# Mutating a nanobody against YceD

The target was the large ribosomal RNA subunit accumulation protein YceD from Nitrosomonadaceae.

Target sequence: MAVPLVIDSLDFACNAEVRRGKIAIARFQRLQDYLANNSGELGYAVTGALDANGRPVLRVDIQGVVSLQCQRCLEELEHVLDIHTELLLAQNEQELQSLDEDEFVDCILAQPEMDVLLLIEDEIILALPVSPRHEQDECMPGGGREDGKAIREASPFAALAALKKTH

Starting nanobody, numbered sequentially along the chain: QVQLQESGGGLVQPGGSLRLSCAASGSNVNFSWMGWYRQDPGKGRELVALILGLGIIYYAGSVKGRFTISRDNAKNTVYLEMSSLKPEDTAVYYCNAGNLPSRTGPEEFWGQGTQVTVSS

Predicted complex (target, then binder):
């Protein structure tokens, strides 16, 4: 069992603390439902800070590659994660309610025992495409789709792929 | 602006080795990631290897153990050491890099490509 990654979010932010490391993709339990396979690791950094207005924030950076299933061809799709999010810490439910009314602010409730693994997992899931698909000419096994016309017109690489005849 | 220039492609026998290089030049070359894609006409474009921040290096399953990616930050250059090459590795290899996030979001850049051909 890996050591729990837990922080006191307000203290973490106010003390400008940093937590960084690598996490095996297999450790993200909810993320597994989105993945074609769970091999590899993601890198993360969680940085406590005060924003320009002196408010406590967590800056979350996540980098790596995850394997998703293409919704066009059903093959594996390697999806690059390069997530950089700033989350404002609301100190209580009343402040959270007030901040949620501002459409330009991403916020979460501060917690004395915030689970960093769950925080990172939430940010990953929110960043995933709703319907992951290869770029137009990167899907080869799915020939015969009715909207293939649009694919053939969009990319010079689609023309090159069509010229390969052997096998 | 930013330009990526690949080199090192060529014709090689199965089991052989090649080293690809991609030199970045321009006004802002502090990339968040650098790496390599390849275009196989039978399969489409595939992510081959990528160096990201936070100590993450990615390899496609088909090249693990045979390819090694490395980066020289002083030269703004990424390398792909390819060994035990197979005919299936035949492709145009494209350098790919992206900038650190900004207010306008990340920017992504591509090289022109270099041909690697593996045949007897």
């Amino acid at each position: 069992m890996a050591v729990p990654l837990v922080i006191d979010s307000l203290d973490f932010a106010c003390n400008a603390e940093v937590r960084r490391g690598k996490i095996a993709i297999a450790r993200f339990q909810r993320l597994q439902d989105y993945l074609a396979n769970n091999s590899g690791e993601l890198g993360y950094a969680v940085t406590g800070a005060l924003d320009a207005n002196g408010r406590p924030v967590l800056r979350v950076d996540i980098q790596g590659v995850v394997s998703l299933q293409c919704q066009r061809c059903l093959e594996e799709l390697e999806h690059v994660l390069d997530i950089h999010t700033e989350l404002l810490l609301a100190q209580n439910e009343q402040e959270l309610q007030s901040l949620d009314e501002d459409e330009f602010v991403d916020c979460i409730l501060a917690q004395p025992e915030m689970d960093v693994l769950l925080l990172i997992e939430d940010e990953i899931i929110l960043a995933l495409p709703v319907s992951p698909r290869h770029e137009q000419d990167e899907c080869m096994p799915g020939g015969g789709r009715e909207d293939g016309k649009a694919i053939r017109e969009a990319s010079p690489f689609a023309a090159l792929a069509a010229l390969k005849k052997t096998h | 602006q930013v330009q990526l220039q690949e080199s090192g492609g060529g014709l090689v026998q199965p089991g052989g080795s090649l080293r690809l290089s991609c030199a970045a030049s321009g006004s802002n070359v502090n990339f968040s990631w650098m790496g390599w894609y390849r275009q196989d006409p039978g399969k489409g474009r595939e992510l081959v290897a990528l160096i990201l921040g936070l100590g993450i290096i990615y390899y496609a399953g088909s090249v693990k153990g045979r390819f090694t990616i490395s980066r020289d930050n002083a030269k703004n250059t990424v390398y792909l050491e390819m060994s035990s090459l197979k005919p299936e590795d035949t492709a145009v290899y494209y350098c790919n890099a992206g900038n650190l996030p900004s207010r306008t979001g990340p920017e992504e850049f591509w090289g022109q490509g270099t041909q690697v051909t593996v045949s007897s």

All structures and binding effects here are model predictions, and experiments might show otherwise.

## Design 1: W33→F and Y58→S

The nanobody's W33, in CDR1, lay against target D82. Its Y58, in CDR2, touched target V65 and E78 and hydrogen-bonded to E78. Mutating both was predicted to destabilize the complex severely. The variant could not be placed reliably, and either smaller side chain may have given up needed contact.

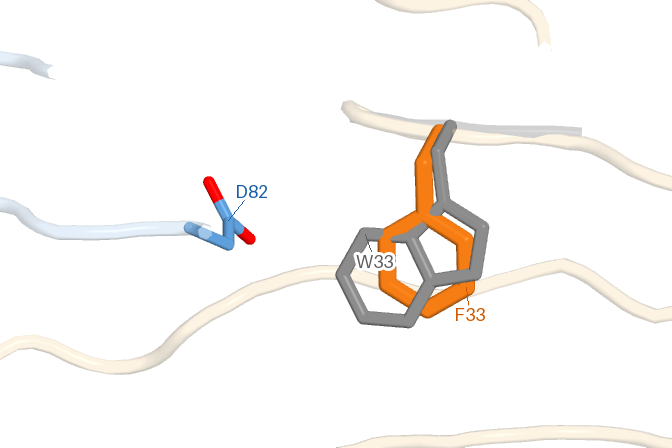
W33→F near target D82, overlaid on the earlier pose, with the old side chain gray, the new one orange and target residues blue. The close-ups each come from a single predicted structure, whose polar contacts are dashed; the text goes by what most predictions agree on, which may be fewer bonds.

## Design 2: Y58→H

Here only Y58, the partner of target V65 and E78, was changed. Predicted affinity decreased sharply, and no dependable pose emerged. Histidine is shorter and more polar than tyrosine, so it probably could not both cover the valine and reach the glutamate.

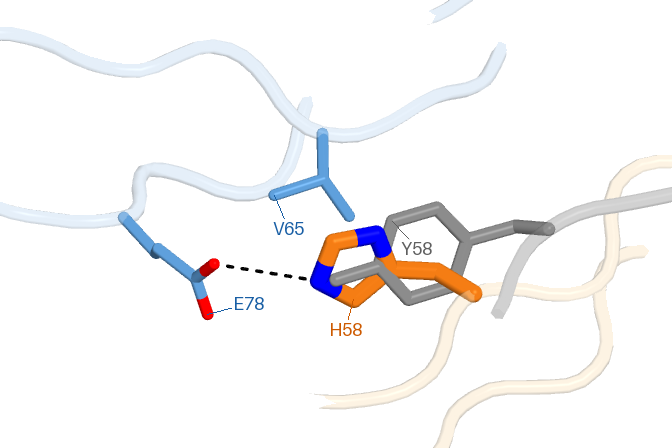
Y58→H beside target V65 and E78.

## Design 3: R103→Y

R103, in CDR3, had no consistent contact with the target. The tyrosine variant ranked far worse. Y103 found no steady partner either, and the nanobody shifted. The contacts did not explain the loss.

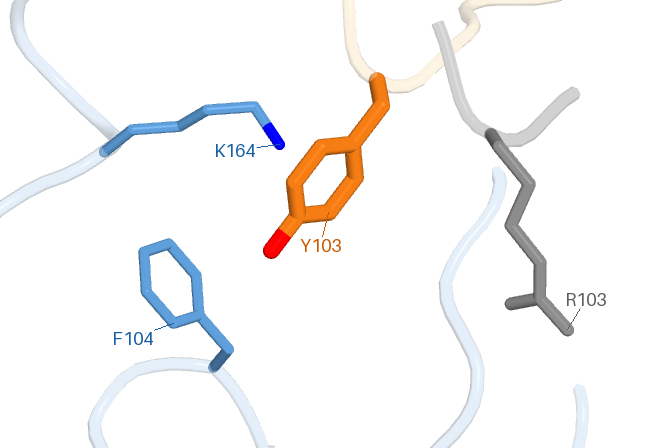
R103→Y with target F104 and K164.

## Design 4: L54→Q and I56→T

In CDR2, L54 rested on target G43, Y44, D61, I62 and Q63, while I56 covered target K22, E41, L42 and G43. Predicted binding was greatly reduced, leaving the pose uncertain. Both replacements were polar and may have suited this stretch of target strands less well, though their effects could not be separated.

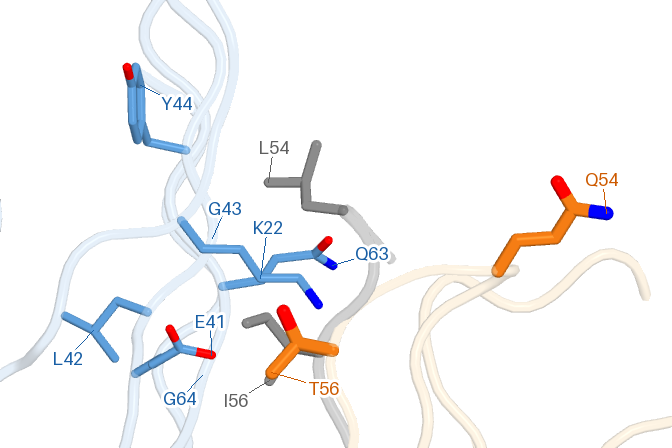
L54→Q and I56→T overlaid on the earlier pose, with target K22, E41 to Y44, Q63 and G64.

## Design 5: W33→K and I56→W

These mutations replaced the ring against target D82 and the side chain over target K22 and E41 to G43. The result was a much poorer predicted binder, with no trustworthy placement. Lysine might have paired with the aspartate, but losing the ring or crowding position 56 could have outweighed that.

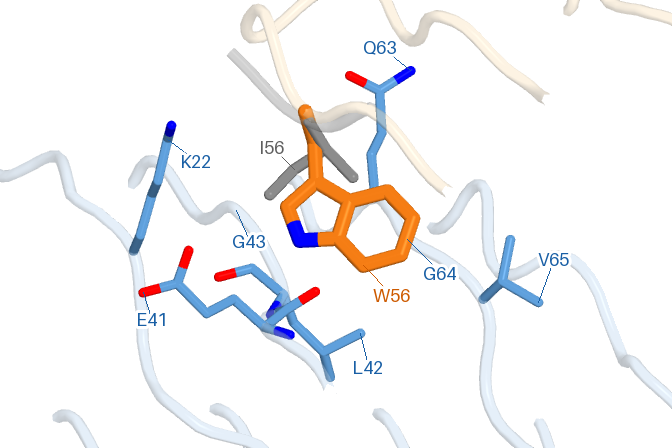
I56→W overlaid on the earlier pose, with target K22, E41 to G43 and Q63 to V65.

## Design 6: T104→P

The nanobody's T104, in CDR3, made no steady target contact. Proline there was predicted to destabilize the complex markedly. It also stayed off the target, but the pose moved and framework L47 lost target V65. Proline restricts the backbone, so an indirect effect through loop shape was plausible.

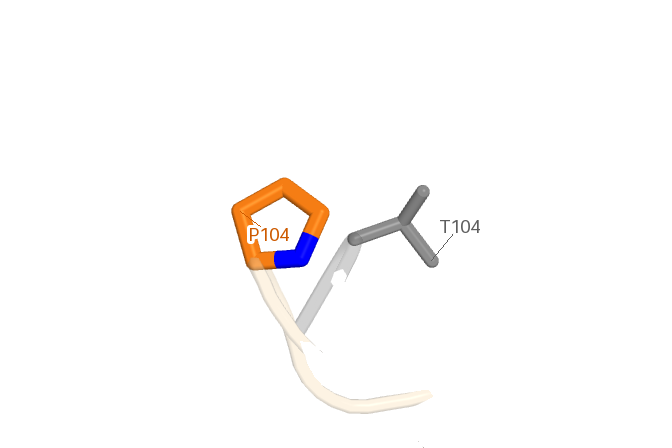
T104→P with the old binder overlaid on the new pose and no target residue near enough to draw.

## Design 7: G55→L

G55, in CDR2, hydrogen-bonded through its backbone to target K22. With leucine, predicted affinity decreased steeply, and the model settled on no clear pose. Glycine allows backbone angles that other residues resist, and the loop may have depended on that freedom.

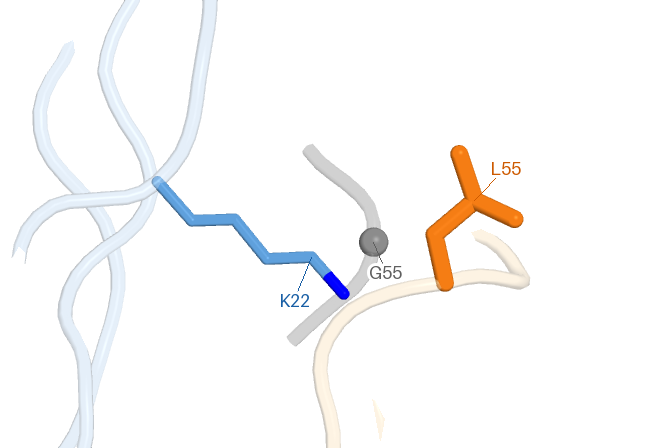
G55→L overlaid on the earlier pose, near target K22.

## Design 8: L52→F and T104→P

L52, in CDR2, touched target Q63 and G64, while T104 had no regular partner. Together the mutations improved predicted binding, and both were carried forward in the new running best.

F52 kept the old contacts and extended to target V65 and V80, while P104 remained off the target. A flat ring can lie close over a glycine and cover neighboring valines. Because proline alone had fared badly, phenylalanine was the likelier source of the gain, although L52→F was never tried by itself.

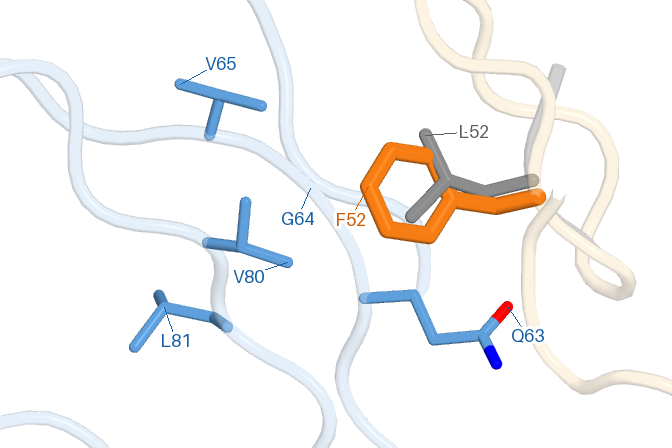
L52→F among target Q63, G64, V65, V80 and L81.

## Design 9: L54→G and L100→Y

In the running best, L54 contacted target Y44 and D61 to Q63, with a backbone hydrogen bond to Q63. L100, in CDR3, leaned on target H84. The double mutant ranked worse.

G54 only grazed target Q63, and Y100 only brushed target D82 and H84. As the pose shifted, nanobody G53 and G55 lost their backbone bonds to target Q63 and K22, and I56 lost target E41. Removing leucine 54 may have loosened CDR2, but the tyrosine could also have contributed.

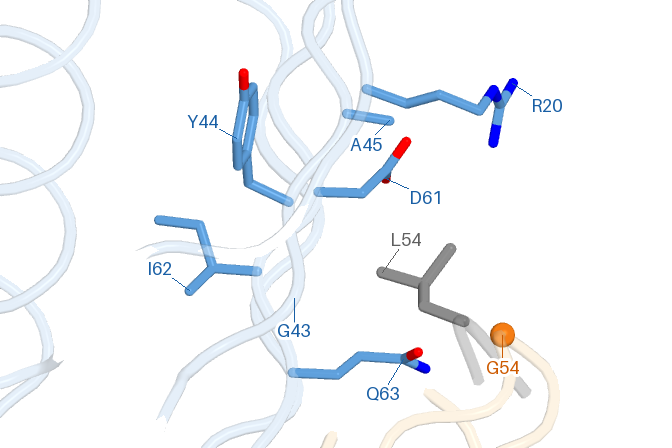
L54→G with target R20, G43 to A45 and D61 to Q63.

## Design 10: L50→T and N99→Y

L50, in CDR2, sat against target V80, and N99, in CDR3, made marginal contact with target D82. Predicted affinity decreased. In the shifted pose, T50 had no steady partner and Y99 still only skimmed the aspartate. A hydrophobic contact seemed to have been lost without compensation.

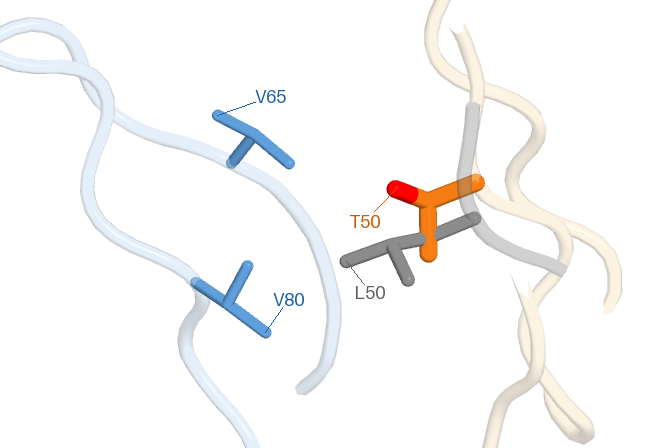
L50→T near target V65 and V80.

## Design 11: P101→L

P101, in CDR3, touched target H84. With leucine, predicted binding was essentially unchanged, so the mutation was not kept. L101 met the same histidine, and a shift brought nanobody W33 against target V80. Either nonpolar residue apparently served.

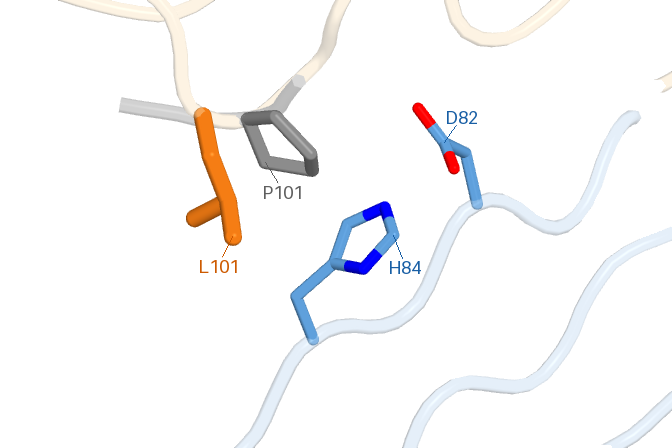
P101→L beside target D82 and H84.

## Design 12: F52→Q

F52 spanned target Q63, G64, V65 and V80. Glutamine there made a far poorer predicted binder. The pose moved, and Q52 kept target Q63 and hydrogen-bonded to the backbone of target G64 and L81, but left both valines. The new bonds probably could not replace hydrophobic burial, since polar groups must shed water to form them.

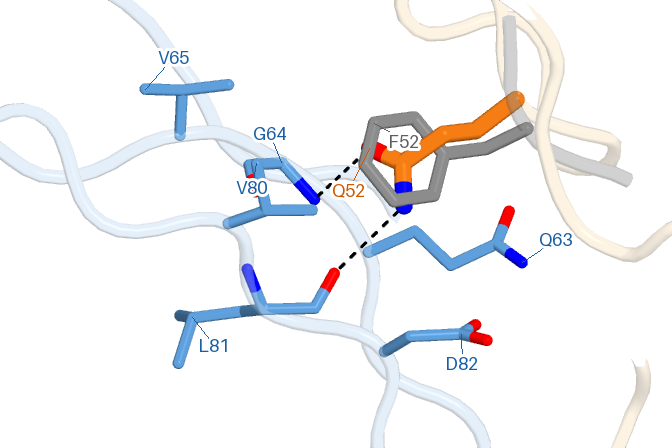
F52→Q among target Q63 to V65 and V80 to D82.

## Design 13: L100→I

L100, which rested on target H84, was exchanged for its isomer. The design ranked about level with the running best, which stayed in place. I100 held the same contact, and nanobody S32 gained a hydrogen bond to target Q63 as the pose shifted. Similar size and hydrophobicity likely made the residues interchangeable.

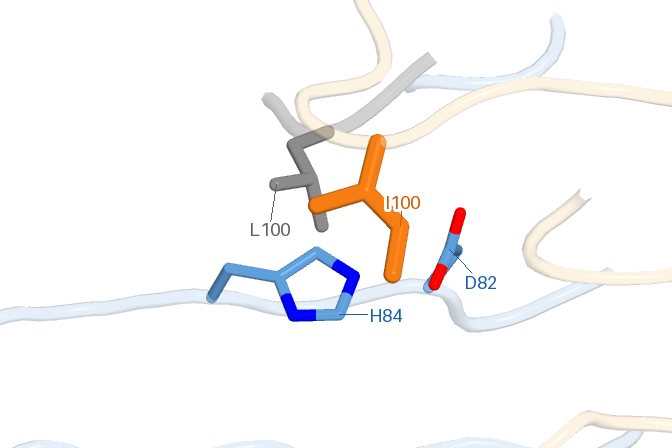
L100→I beside target D82 and H84.

## Design 14: L54→R and G55→I

L54 lay on target Y44 and D61 to Q63, and the G55 backbone bonded to target K22. Replacing both was predicted to destabilize the complex heavily, and no reliable pose was found. Losing the glycine might have been enough, as in design 7, though the charged arginine may have added to the cost.

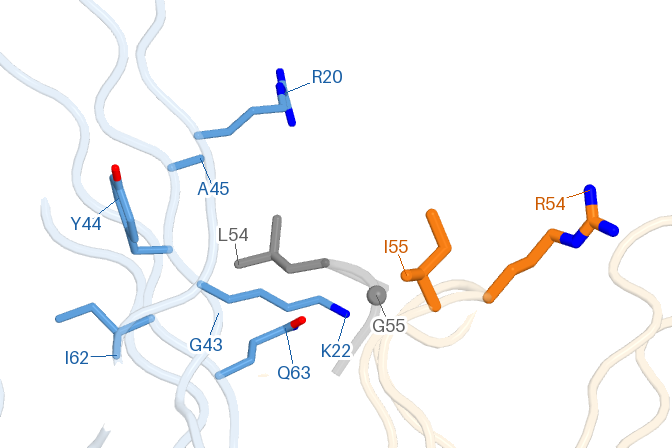
L54→R and G55→I overlaid on the earlier pose, with target R20, K22, G43 to A45, I62 and Q63.

## Design 15: L54→F and G55→E

The same residues, whose backbones bonded to target Q63 and K22, received an aromatic and an acidic side chain. Predicted binding was reduced.

F54 spread over target G43 to A45, D61 and Q63, while E55 scarcely reached target K22 despite their opposite charges. The pose shifted and nanobody W33 gained a hydrogen bond to target D82, but both backbone bonds were gone. The loop may again have needed its glycine, although phenylalanine could share the blame.

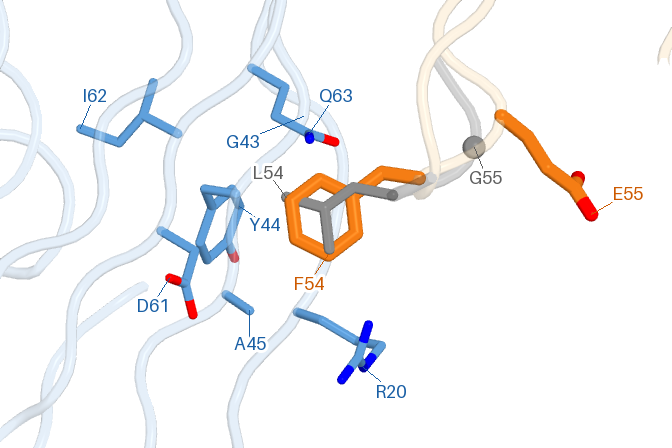
L54→F and G55→E with target R20, G43 to A45 and D61 to Q63.

## Design 16: W33→Y

W33 still lay against target D82. With tyrosine, predicted affinity increased, and this design became the running best. Y33 kept that contact, while the pose shifted and nanobody P101 left target H84. The smaller ring may have let the nanobody settle differently, but the contacts did not clearly account for the gain.

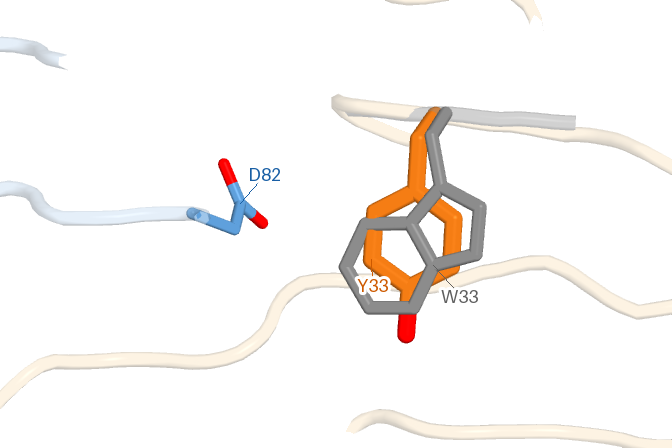
W33→Y beside target D82.

## The final design

The best design overall carried W33→Y, L52→F and T104→P. It ranked far better than the start, with a confidently predicted interface.

Final sequence: QVQLQESGGGLVQPGGSLRLSCAASGSNVNFSYMGWYRQDPGKGRELVALIFGLGIIYYAGSVKGRFTISRDNAKNTVYLEMSSLKPEDTAVYYCNAGNLPSRPGPEEFWGQGTQVTVSS

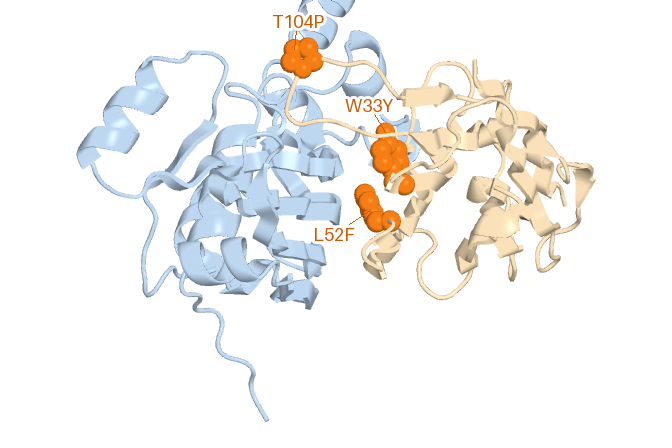
The final complex, with the target pale blue, the nanobody pale orange and the mutated side chains as orange spheres.

## What this target wants from a binder

The predictions favored an interface carried by CDR2 lying across the target's strands. Its center was hydrophobic: nanobody F52 covered target Q63 to V65 and V80, flanked by L50 on V80 and framework L47 on V65. Nanobody L54 and I56 covered the neighboring surface around target G43, and the backbones of G53 to G55 bonded to target Q63 and K22. Position 55 did best as glycine and position 58 as tyrosine, against target V65 and E78.

Around target D82, the predictions preferred tyrosine to tryptophan at nanobody position 33, with S32 supplying a hydrogen bond. CDR3 tolerated alternative aliphatic residues at 100 and 101. In the final model, its L100 met target V80 and D82, S102 bonded to target H84 and T85, and R103 formed a salt bridge with target D106, so an apparently idle residue could still be worth keeping.

The predictions argued most clearly against glutamine at nanobody position 52, leucine at 55, histidine at 58, tyrosine at 103, and proline at 104 without F52. Replacements at 50, 54 and 56 also fared poorly, but were tried only in pairs, so the case for keeping those hydrophobic residues was less certain.